A minibinder for a Flavobacteriaceae dihydrolipoamide dehydrogenase

Our target is a Flavobacteriaceae protein annotated as dihydrolipoamide dehydrogenase, or possibly one domain of it. Here is its sequence: MKKILTLLFLATLMLTSCRNDDDVDFDTIGQTFEIDRVNFVTPEFVVNIPYPESIQVFDADVVLVYRLEEVIDGREVWEPLPTAPIFLNDVDNTTISYRFNFTSRDIDIYLESNNRNLTPPDLYGNQVFRIVVVPSAFAKNTKVDLLDFNAVQSALHLEF

The site is mostly a loop that runs from hydrophobic residues into polar and acidic ones, with strand and helix residues alongside. We begin with this helical, 76-residue minibinder: SMLDKAIEYLREEAAKGASIDWLARQLRRDIRYRLKSGNRTPEQLEEAFETMLQRVRNERLREALRRALDYIRSIQ

Computed backbone of the complex, before any changes:
């Protein structure tokens, strides 16, 4: 009985979604927001970011995070998280990186450093991130390079 | 130098199968960081990357280094 009820529930949802909005779901699946003026402070170098109330994140969703690396000739350069290590100037064996984890409620962004006191202010202060929330099926099946924010933005018609 | 350590890291990643596109993106980020921080001039970066290209044997990293050189030359 549970299997039959589960199949009927899923079939009903699939009929509603598939018949009316499979293409519409993809056209609207990119939930996104930007957060600026992010400061990583000692001792933890972590920032907790709850989702805006306008965004609902499900357990099956995947979160993509991009960091504003630089603006060059009016073009924003967005770096995907997790970043590769940044080998700091003038600091022996000191590296930093940005990583994150997420739940259906929030995101934690970490600035990892093997020598936190030597992290330059332009790497811990006034950071800007963009967050994109998509279903896991999209993330697994897409041919879009998720490491390329512009490709993701174009494919999902994201507005910022 | 920390640039040498960054290239060594990328050589390890190339040996693990990192793509040319990924390697080139990391090199471009490193170039931007070193220019912004004042660690190197474009001319110094060009010379360093030309030297690295003579030393590196991995073909994927060599192609990424050639793209990085093209980038350095384009911003001068």
């Amino acid at each position: 009985m549970k299997k039959i009820l589960t199949l009927l529930f899923l079939a009903t949802l699939m009929l509603t979604s598939c018949r009316n909005d499979d293409d519409v779901d993809f056209d609207t699946i990119g939930q996104t927001f930007e957060i600026d003026r992010v400061n990583f402070v000692t001792p933890e170098f972590v920032v907790n970011i709850p989702y805006p109330e306008s965004i609902q994140v499900f357990d099956a969703d995947v979160v993509l995070v991009y960091r504003l690396e630089e603006v060059i000739d009016g073009r924003e350069v967005w770096e995907p998280l997790p970043t590769a290590p940044i080998f700091l100037n003038d600091v022996d064996n000191t590296t930093i990186s940005y990583r994150f984890n997420f739940t259906s409620r929030d995101i934690d962004i970490y600035l990892e450093s093997n020598n936190r006191n030597l992290t330059p202010p332009d790497l811990y202060g006034n950071q800007v991130f963009r967050i994109v929330v998509v279903p896991s099926a999209f993330a697994k099946n897409t041919k879009v390079d998720l490491l390329d924010f512009n490709a993701v933005q174009s494919a999902l018609h994201l507005e910022f | 130098s920390m640039l040498d350590k960054a290239i060594e890291y990328l050589r390890e990643e190339a040996a693990k199968g990192a793509s040319i596109d990924w390697l080139a993106r990391q090199l471009r980020r490193d170039i931007r960081y070193r220019l912004k921080s004042g660690n190197r001039t474009p001319e110094q970066l060009e010379e360093a990357f030309e030297t690295m290209l003579q030393r590196v044997r991995n073909e994927r990293l060599r192609e990424a280094l050639r793209r990085a050189l093209d980038y350095i030359r384009s911003i001068q």

All the structures and binding effects here come from computation, not measurement. A script makes each mutant from the best design so far, which I call the template. Mutations are always in the binder.

1. We open with Arg25Lys and Tyr33Asn, both in helix 2. Arg25 forms a salt bridge with target Asp145, while Tyr33 rests against target Ile86 and Leu88. In terms of predicted binding, the pair makes the binder far inferior to the template. No reliable bound arrangement emerges. I suspect that asparagine is too short and polar to cover those hydrophobic residues, though the lysine may share the blame.

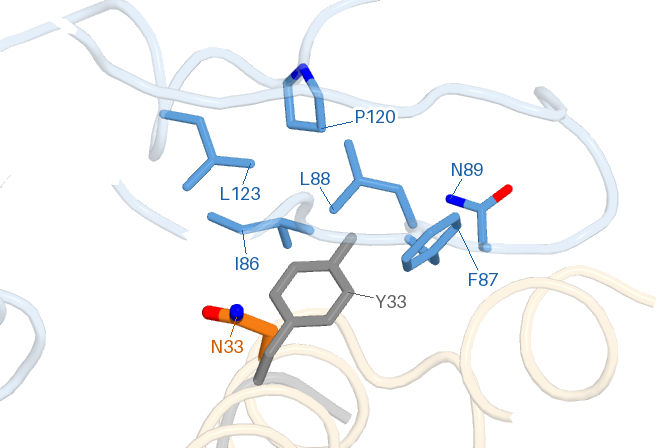
Tyr33Asn is shown with the old side chain in gray, the new one in orange, and target residues, including Ile86 and Leu88, in blue. Here and below, any dashes link polar atoms that lie close in one sampled model; the discussion ignores those that don't recur across predictions.

2. Staying in helix 2, take Gln26Ser, Arg29Gly and Arg34Pro. Gln26 touches target Ala84, Arg29 pairs with target Glu79, and Arg34 hydrogen-bonds to the target's Asn89 and Phe87 backbone. The modelled interface afterward is much less stable, with no dependable placement for the binder. Two arginines are gone, and glycine and proline both tend to disrupt helices, so contacts and fold may suffer together.

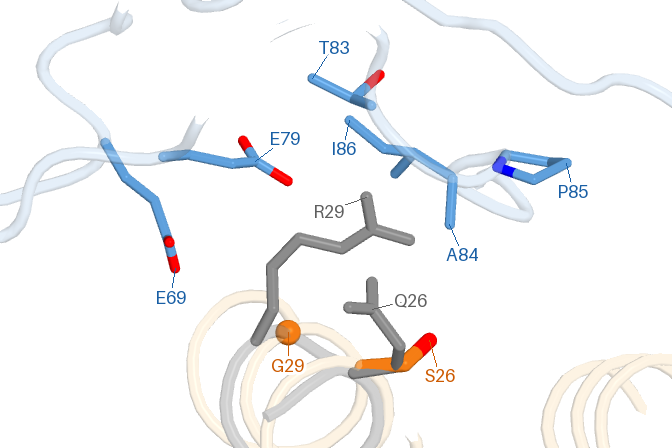
Arg29Gly and Gln26Ser are laid onto the template's pose near target Glu69, Glu79 and Ala84.

3. Now consider Met2Asn in helix 1 and Asn39Thr in a loop. Met2 lies against target Phe87, Leu88 and Asn93, and Asn39 against target Asn89. The pair is worth a look, because it improves predicted binding, and this mutant becomes the template. Asn2 hydrogen-bonds to the target backbone at Asn89 and Thr94, and the binder's backbone at positions 2 and 3 bonds to target Asp90. Thr39 adds contact with target Val91. A small amide seems well matched to this loop's exposed backbone, but either mutation could supply the gain.

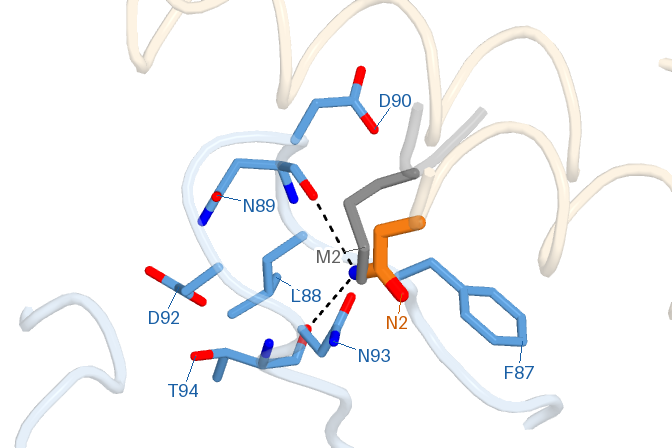
Met2Asn appears beside target Phe87, Asn89, Asp90 and Thr94.

4. Tyr33Trp and Thr39Glu replace a ring lying on target Ile86, Leu88 and Leu123, and a threonine touching target Asn89 and Val91. I flag this one as probably indistinguishable from the template in predicted binding, so we leave it behind. Trp33 extends to target Pro120. Glu39 hydrogen-bonds to the backbone of target Asp90 but brings two negative charges together. Gains and costs may cancel.

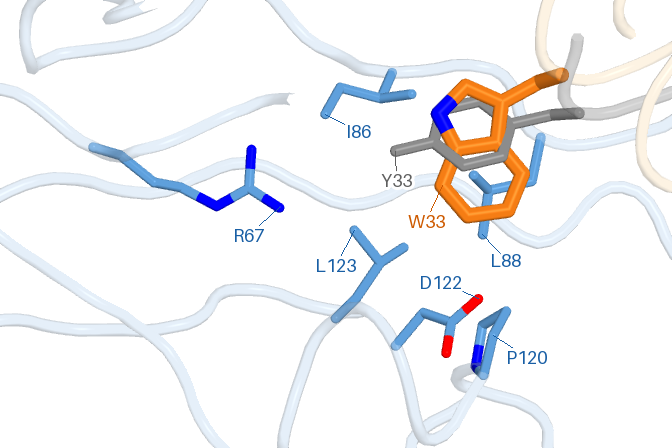
Tyr33Trp is shown with target Ile86, Leu88, Pro120 and Leu123.

5. Next come Asn2Ser and Arg34Asn. Asn2 bonds to the target loop's backbone, while Arg34 bonds to it at Phe87 and now forms a salt bridge with target Asp90. For binding, these mutations are expected to leave the design far inferior to the template. Ser2 bonds to target Asp90 but loses the bonds to Asn89 and Thr94, and Asn34 makes no lasting contact. Both replacements may simply lack the reach.

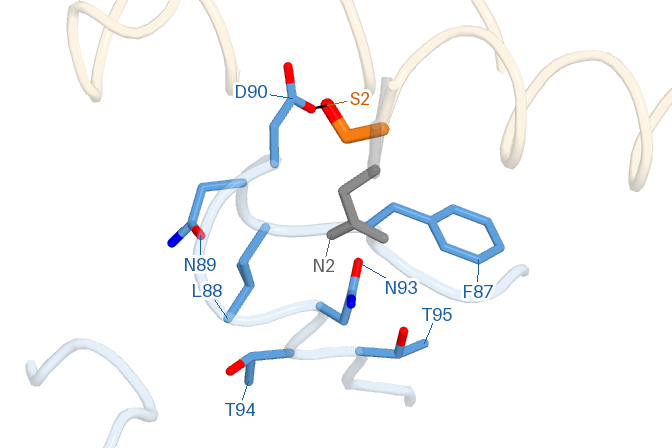
Asn2Ser is drawn among target Phe87, Asn89, Asp90 and Thr94.

6. Here Asn2Ser comes with Arg28Trp and Arg34Ser. Asn2 and Arg34 both engage the target loop around Asp90, whereas Arg28, in helix 2, only grazes target Ile72. The computed interface is far less stable, and the binder's position is uncertain. Since positions 2 and 34 are shortened again, I suspect the same weakness, though we cannot separate out the tryptophan.

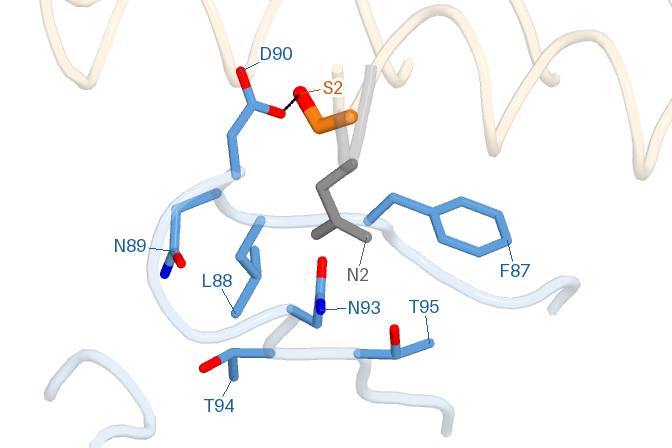
This view shows Asn2Ser near target Asn89, Asp90, Asn93 and Thr94.

7. With Arg34His and Thr39Lys, we change the arginine paired with target Asp90 and the threonine beside target Asn89 and Val91. This mutant deserves attention, because it greatly impairs predicted binding. His34 hydrogen-bonds to the target backbone at Leu88 and Asp90, and Lys39 keeps the threonine's neighbours, but neither forms a salt bridge. Histidine is shorter than arginine and mostly neutral, which suggests that hydrogen bonds alone are insufficient here.

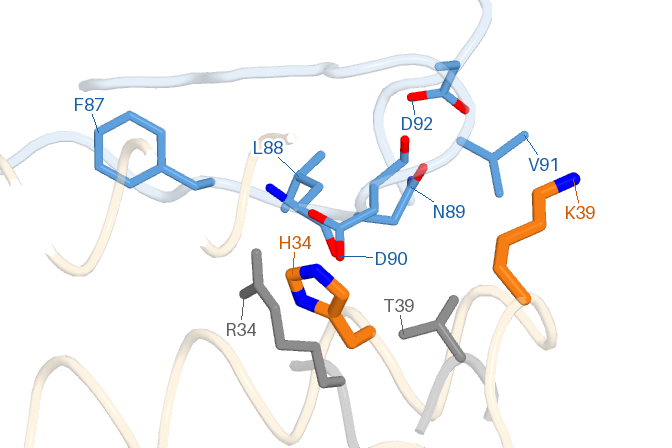
Arg34His and Thr39Lys appear with target Leu88, Asn89, Asp90 and Val91.

8. Let us turn to Tyr9His and Arg34Tyr. Tyr9, in helix 1, covers target Ala84, Pro85 and Phe87, and Arg34 pairs with target Asp90. The prediction flags this mutant as probably much looser than the template. His9 touches only target Pro85. Tyr34 lies along the target loop and hydrogen-bonds to Asp90, without a charge to offer. Reduced hydrophobic cover and the missing salt bridge could both contribute.

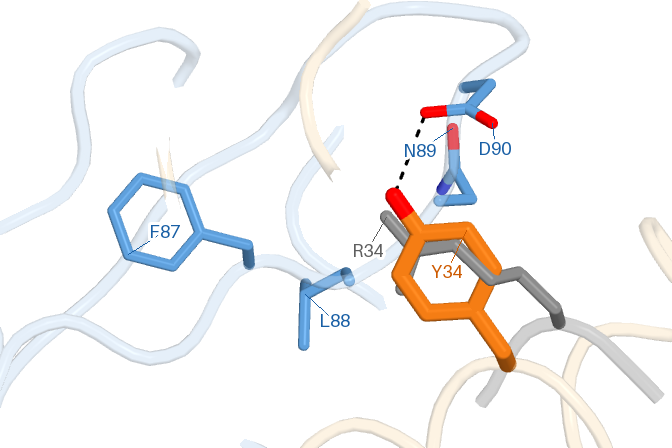
Arg34Tyr is shown beside target Phe87, Leu88, Asn89 and Asp90.

9. Asn2His and Tyr9Leu both fall in helix 1, where Asn2 bonds to the target backbone and Tyr9 covers the patch around target Pro85. In modelled binding, the result is far inferior to the template, with no trustworthy complex to inspect. Histidine may not reproduce the amide's bonding geometry, and leucine, although hydrophobic, lacks tyrosine's broad, flat face.

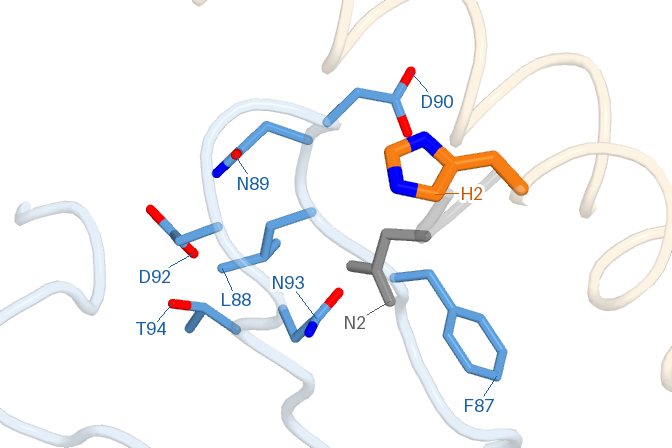
Asn2His is overlaid on the template's pose near target Asn89, Asp90 and Thr94.

10. Asn2Tyr and Arg34Phe put aromatic rings in place of two residues that hydrogen-bond to the target loop's backbone. The interface after these mutations is predicted to be much less stable. Tyr2 spreads across the target loop, and Phe34 meets target Phe87, Leu88 and Asn89. Yet the side-chain hydrogen bonds and the salt bridge to target Asp90 disappear. Surface contact apparently cannot replace those polar interactions.

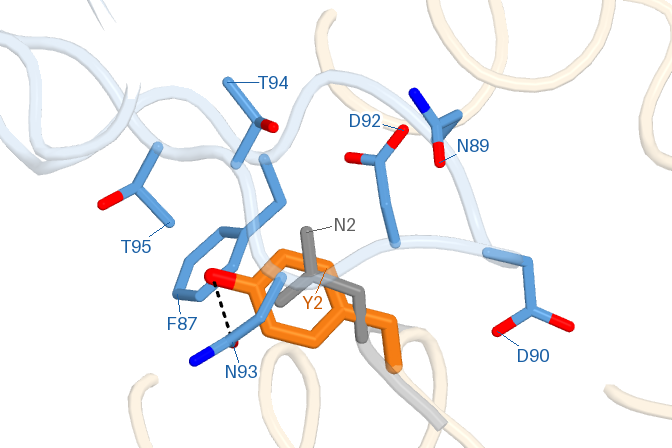
Asn2Tyr is drawn with target Phe87, Asp90, Asn93 and Thr95.

11. Now we have Lys5Asn in helix 1 and Asp30Asn in helix 2. Lys5 leans on target Phe87, which Asp30 only brushes. The pair merits a look, because it improves computed binding, and we adopt it as the template. Both asparagines touch that ring much as their predecessors do, and binder Arg29 now sits near the like-charged target Arg67. These contacts do not explain the gain.

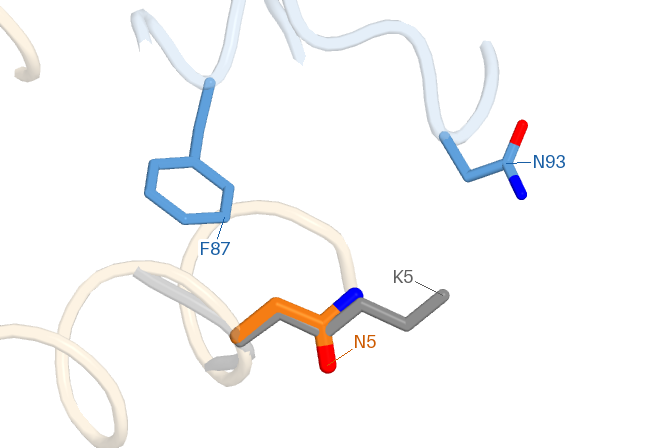
Lys5Asn appears next to target Phe87 and Asn93.

12. Consider Asn30Lys with Arg40His. Asn30 hardly reaches target Phe87, while Arg40, in the binder's loop, forms a salt bridge with target Asp90. I flag this mutant as far looser than the template in the prediction, and it finds no convincing binding position. Losing the arginine's charge is a plausible cause, though a long lysine at position 30 might also fit poorly.

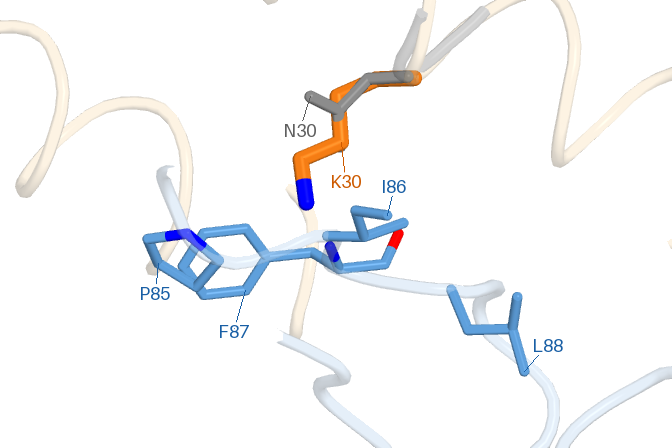
Asn30Lys is placed on the template's pose beside target Pro85, Ile86, Phe87 and Leu88.

13. This mutant combines Asn5Ile, Ala6Phe and Arg29Trp. Asn5 and Ala6 sit against target Phe87, and Arg29 forms salt bridges with target Glu69 and Glu79. As a binder, it is predicted to be far inferior to the template, and its placement is unresolved. Phenylalanine may crowd a space that suits alanine, and tryptophan cannot complement the glutamates' charge.

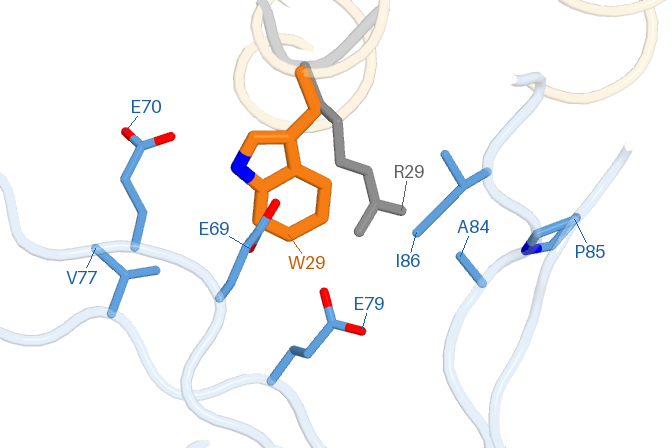
Arg29Trp is superimposed on the template's pose near target Glu69, Glu79 and Ile86.

14. Back in the binder's loop, we try Thr39His and Arg40Leu. Thr39 touches target Asn89 and Val91, and Arg40 pairs with target Asp90. The modelled interface afterward is less stable. His39 keeps the same neighbours, but Leu40 scarcely meets target Asp90, and binder Arg34 loses its close packing there. This again hints that the aspartate favors a positive partner at position 40.

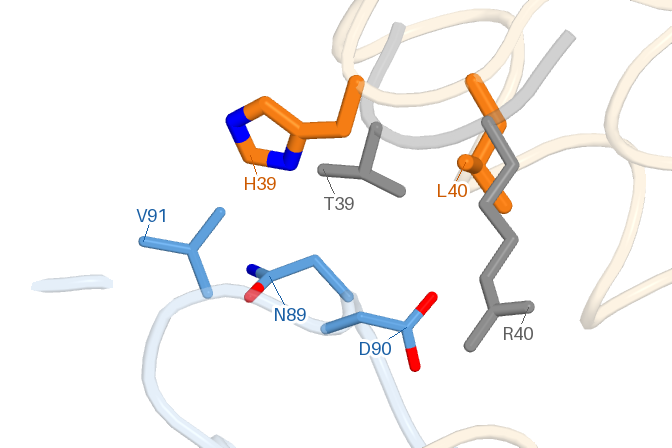
Thr39His and Arg40Leu are shown with target Asn89, Asp90 and Val91.

15. Take Ile7Phe, Trp22Phe and Tyr33Arg together. Ile7, in helix 1, has no persistent target contact. In helix 2, Trp22 touches target Ala84, and Tyr33 covers target Ile86, Leu88 and Leu123. The trio is worth examining, because it improves predicted binding, and it becomes the template. Phe7 still makes no lasting contact, and Phe22 stays on target Ala84. Arg33 keeps the hydrophobic contacts and adds a salt bridge to target Asp122. Elsewhere, binder Asn2 gains a bond to the target's Asp92 backbone, while binder Thr39 leaves target Val91. Arginine's long stem and charged tip offer an attractive explanation, but the phenylalanines may matter too.

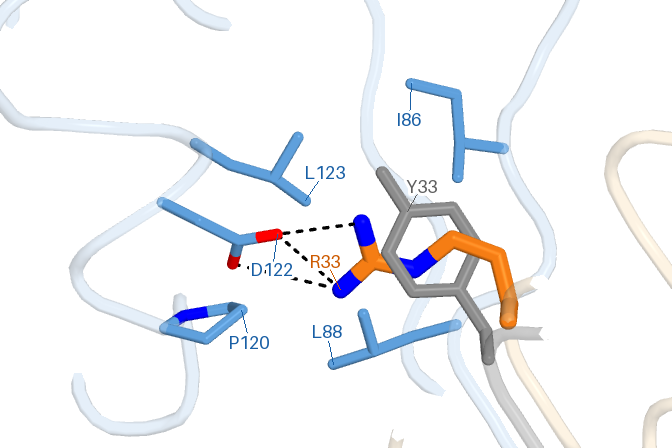
Tyr33Arg is drawn among target Ile86, Leu88, Asp122 and Leu123.

16. Arg32Lys and Arg34His alter two helix 2 arginines, which pair with target Glu70 and Asp90, respectively. The calculation flags this mutant as probably looser than the template. Lys32 preserves its salt bridge, whereas His34 merely touches target Asp90, losing the charge pairing and backbone bonds. Binder Asn2 also releases target Asp92. Position 34 looks the likelier source of the loss.

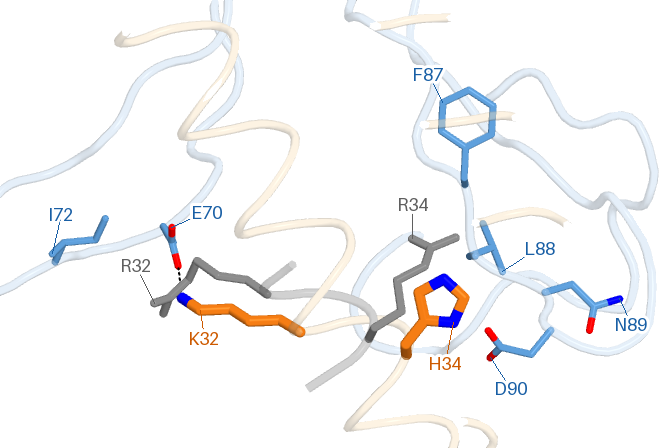
Arg34His and Arg32Lys appear with target Glu70, Phe87, Asn89 and Asp90.

17. With Tyr9Gln and Thr39Ile, we replace the ring over target Ala84, Pro85 and Phe87, and the threonine against target Asn89. In expected binding, this makes the design far inferior to the template. No clear bound arrangement results. A flexible, polar glutamine is presumably poor cover for that hydrophobic patch, although the isoleucine's part is unknown.

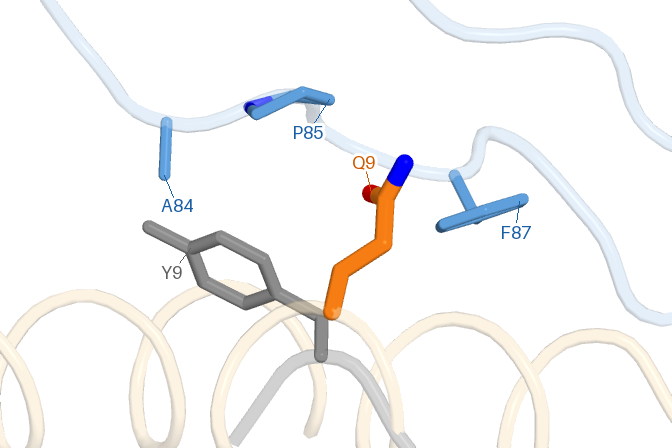
Tyr9Gln is shown beside target Ala84, Pro85 and Phe87.

18. Now take Leu3Gly, Tyr9Asn and Arg33Ala. Leu3 bonds through its backbone to target Asp90, Tyr9 covers the patch around target Pro85, and Arg33 spans target Ile86, Leu88, Asp122 and Leu123. The predicted interface is far less stable, and the binder cannot be placed reliably. Glycine may loosen the start of helix 1, while the other mutations probably uncover hydrophobic surface.

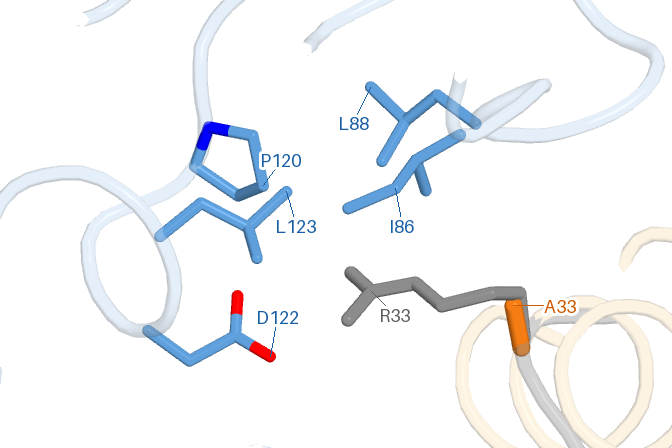
Arg33Ala is laid onto the template's pose near target Ile86, Leu88, Asp122 and Leu123.

Our best design, then, is mutant 15, which is predicted to bind far better than the starting design. It carries Met2Asn, Lys5Asn, Ile7Phe, Trp22Phe, Asp30Asn, Tyr33Arg and Asn39Thr. Here is its sequence: SNLDNAFEYLREEAAKGASIDFLARQLRRNIRRRLKSGTRTPEQLEEAFETMLQRVRNERLREALRRALDYIRSIQ

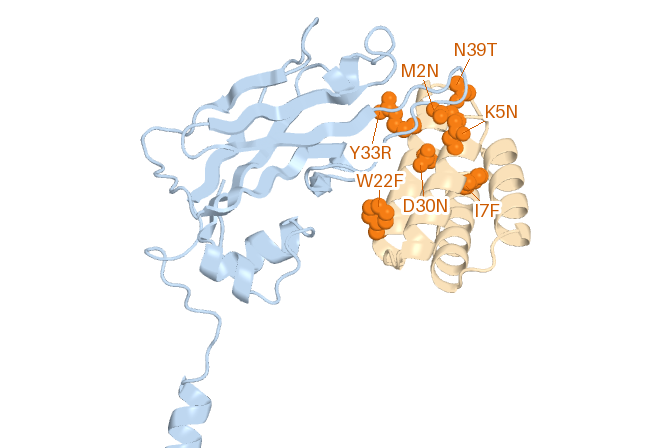
The whole final complex shows the target in pale blue and the binder in pale orange, with side chains that differ from the start as orange spheres.

So what does this target want? Every mutant changes several residues, so the lessons for single positions are inferences. Along the hydrophobic part of the target loop, the predictions favor a broad aromatic ring at binder position 9, with compact Asn5 and Ala6 against target Phe87, and Phe22 on target Ala84. Along its polar part, they favor a small amide at position 2 that can hydrogen-bond to the target backbone.

Around the target's acidic residues, they favor long, positive binder side chains: Arg34 and Arg40 for target Asp90, Arg29 for target Glu69 and Glu79, Arg32 for target Glu70, and Arg33 and Lys36 for target Asp122. Position 33 also seems to need enough bulk to cover target Ile86 and Leu88, which tyrosine, tryptophan and arginine all provide.

Above all, the predictions argue against replacing binder Arg34 or Tyr9, since every mutant that does so fares worse. They also discourage glycine or proline in the contacting helices, short side chains at position 33, and trading a salt bridge or a well-placed hydrogen bond for bulk alone.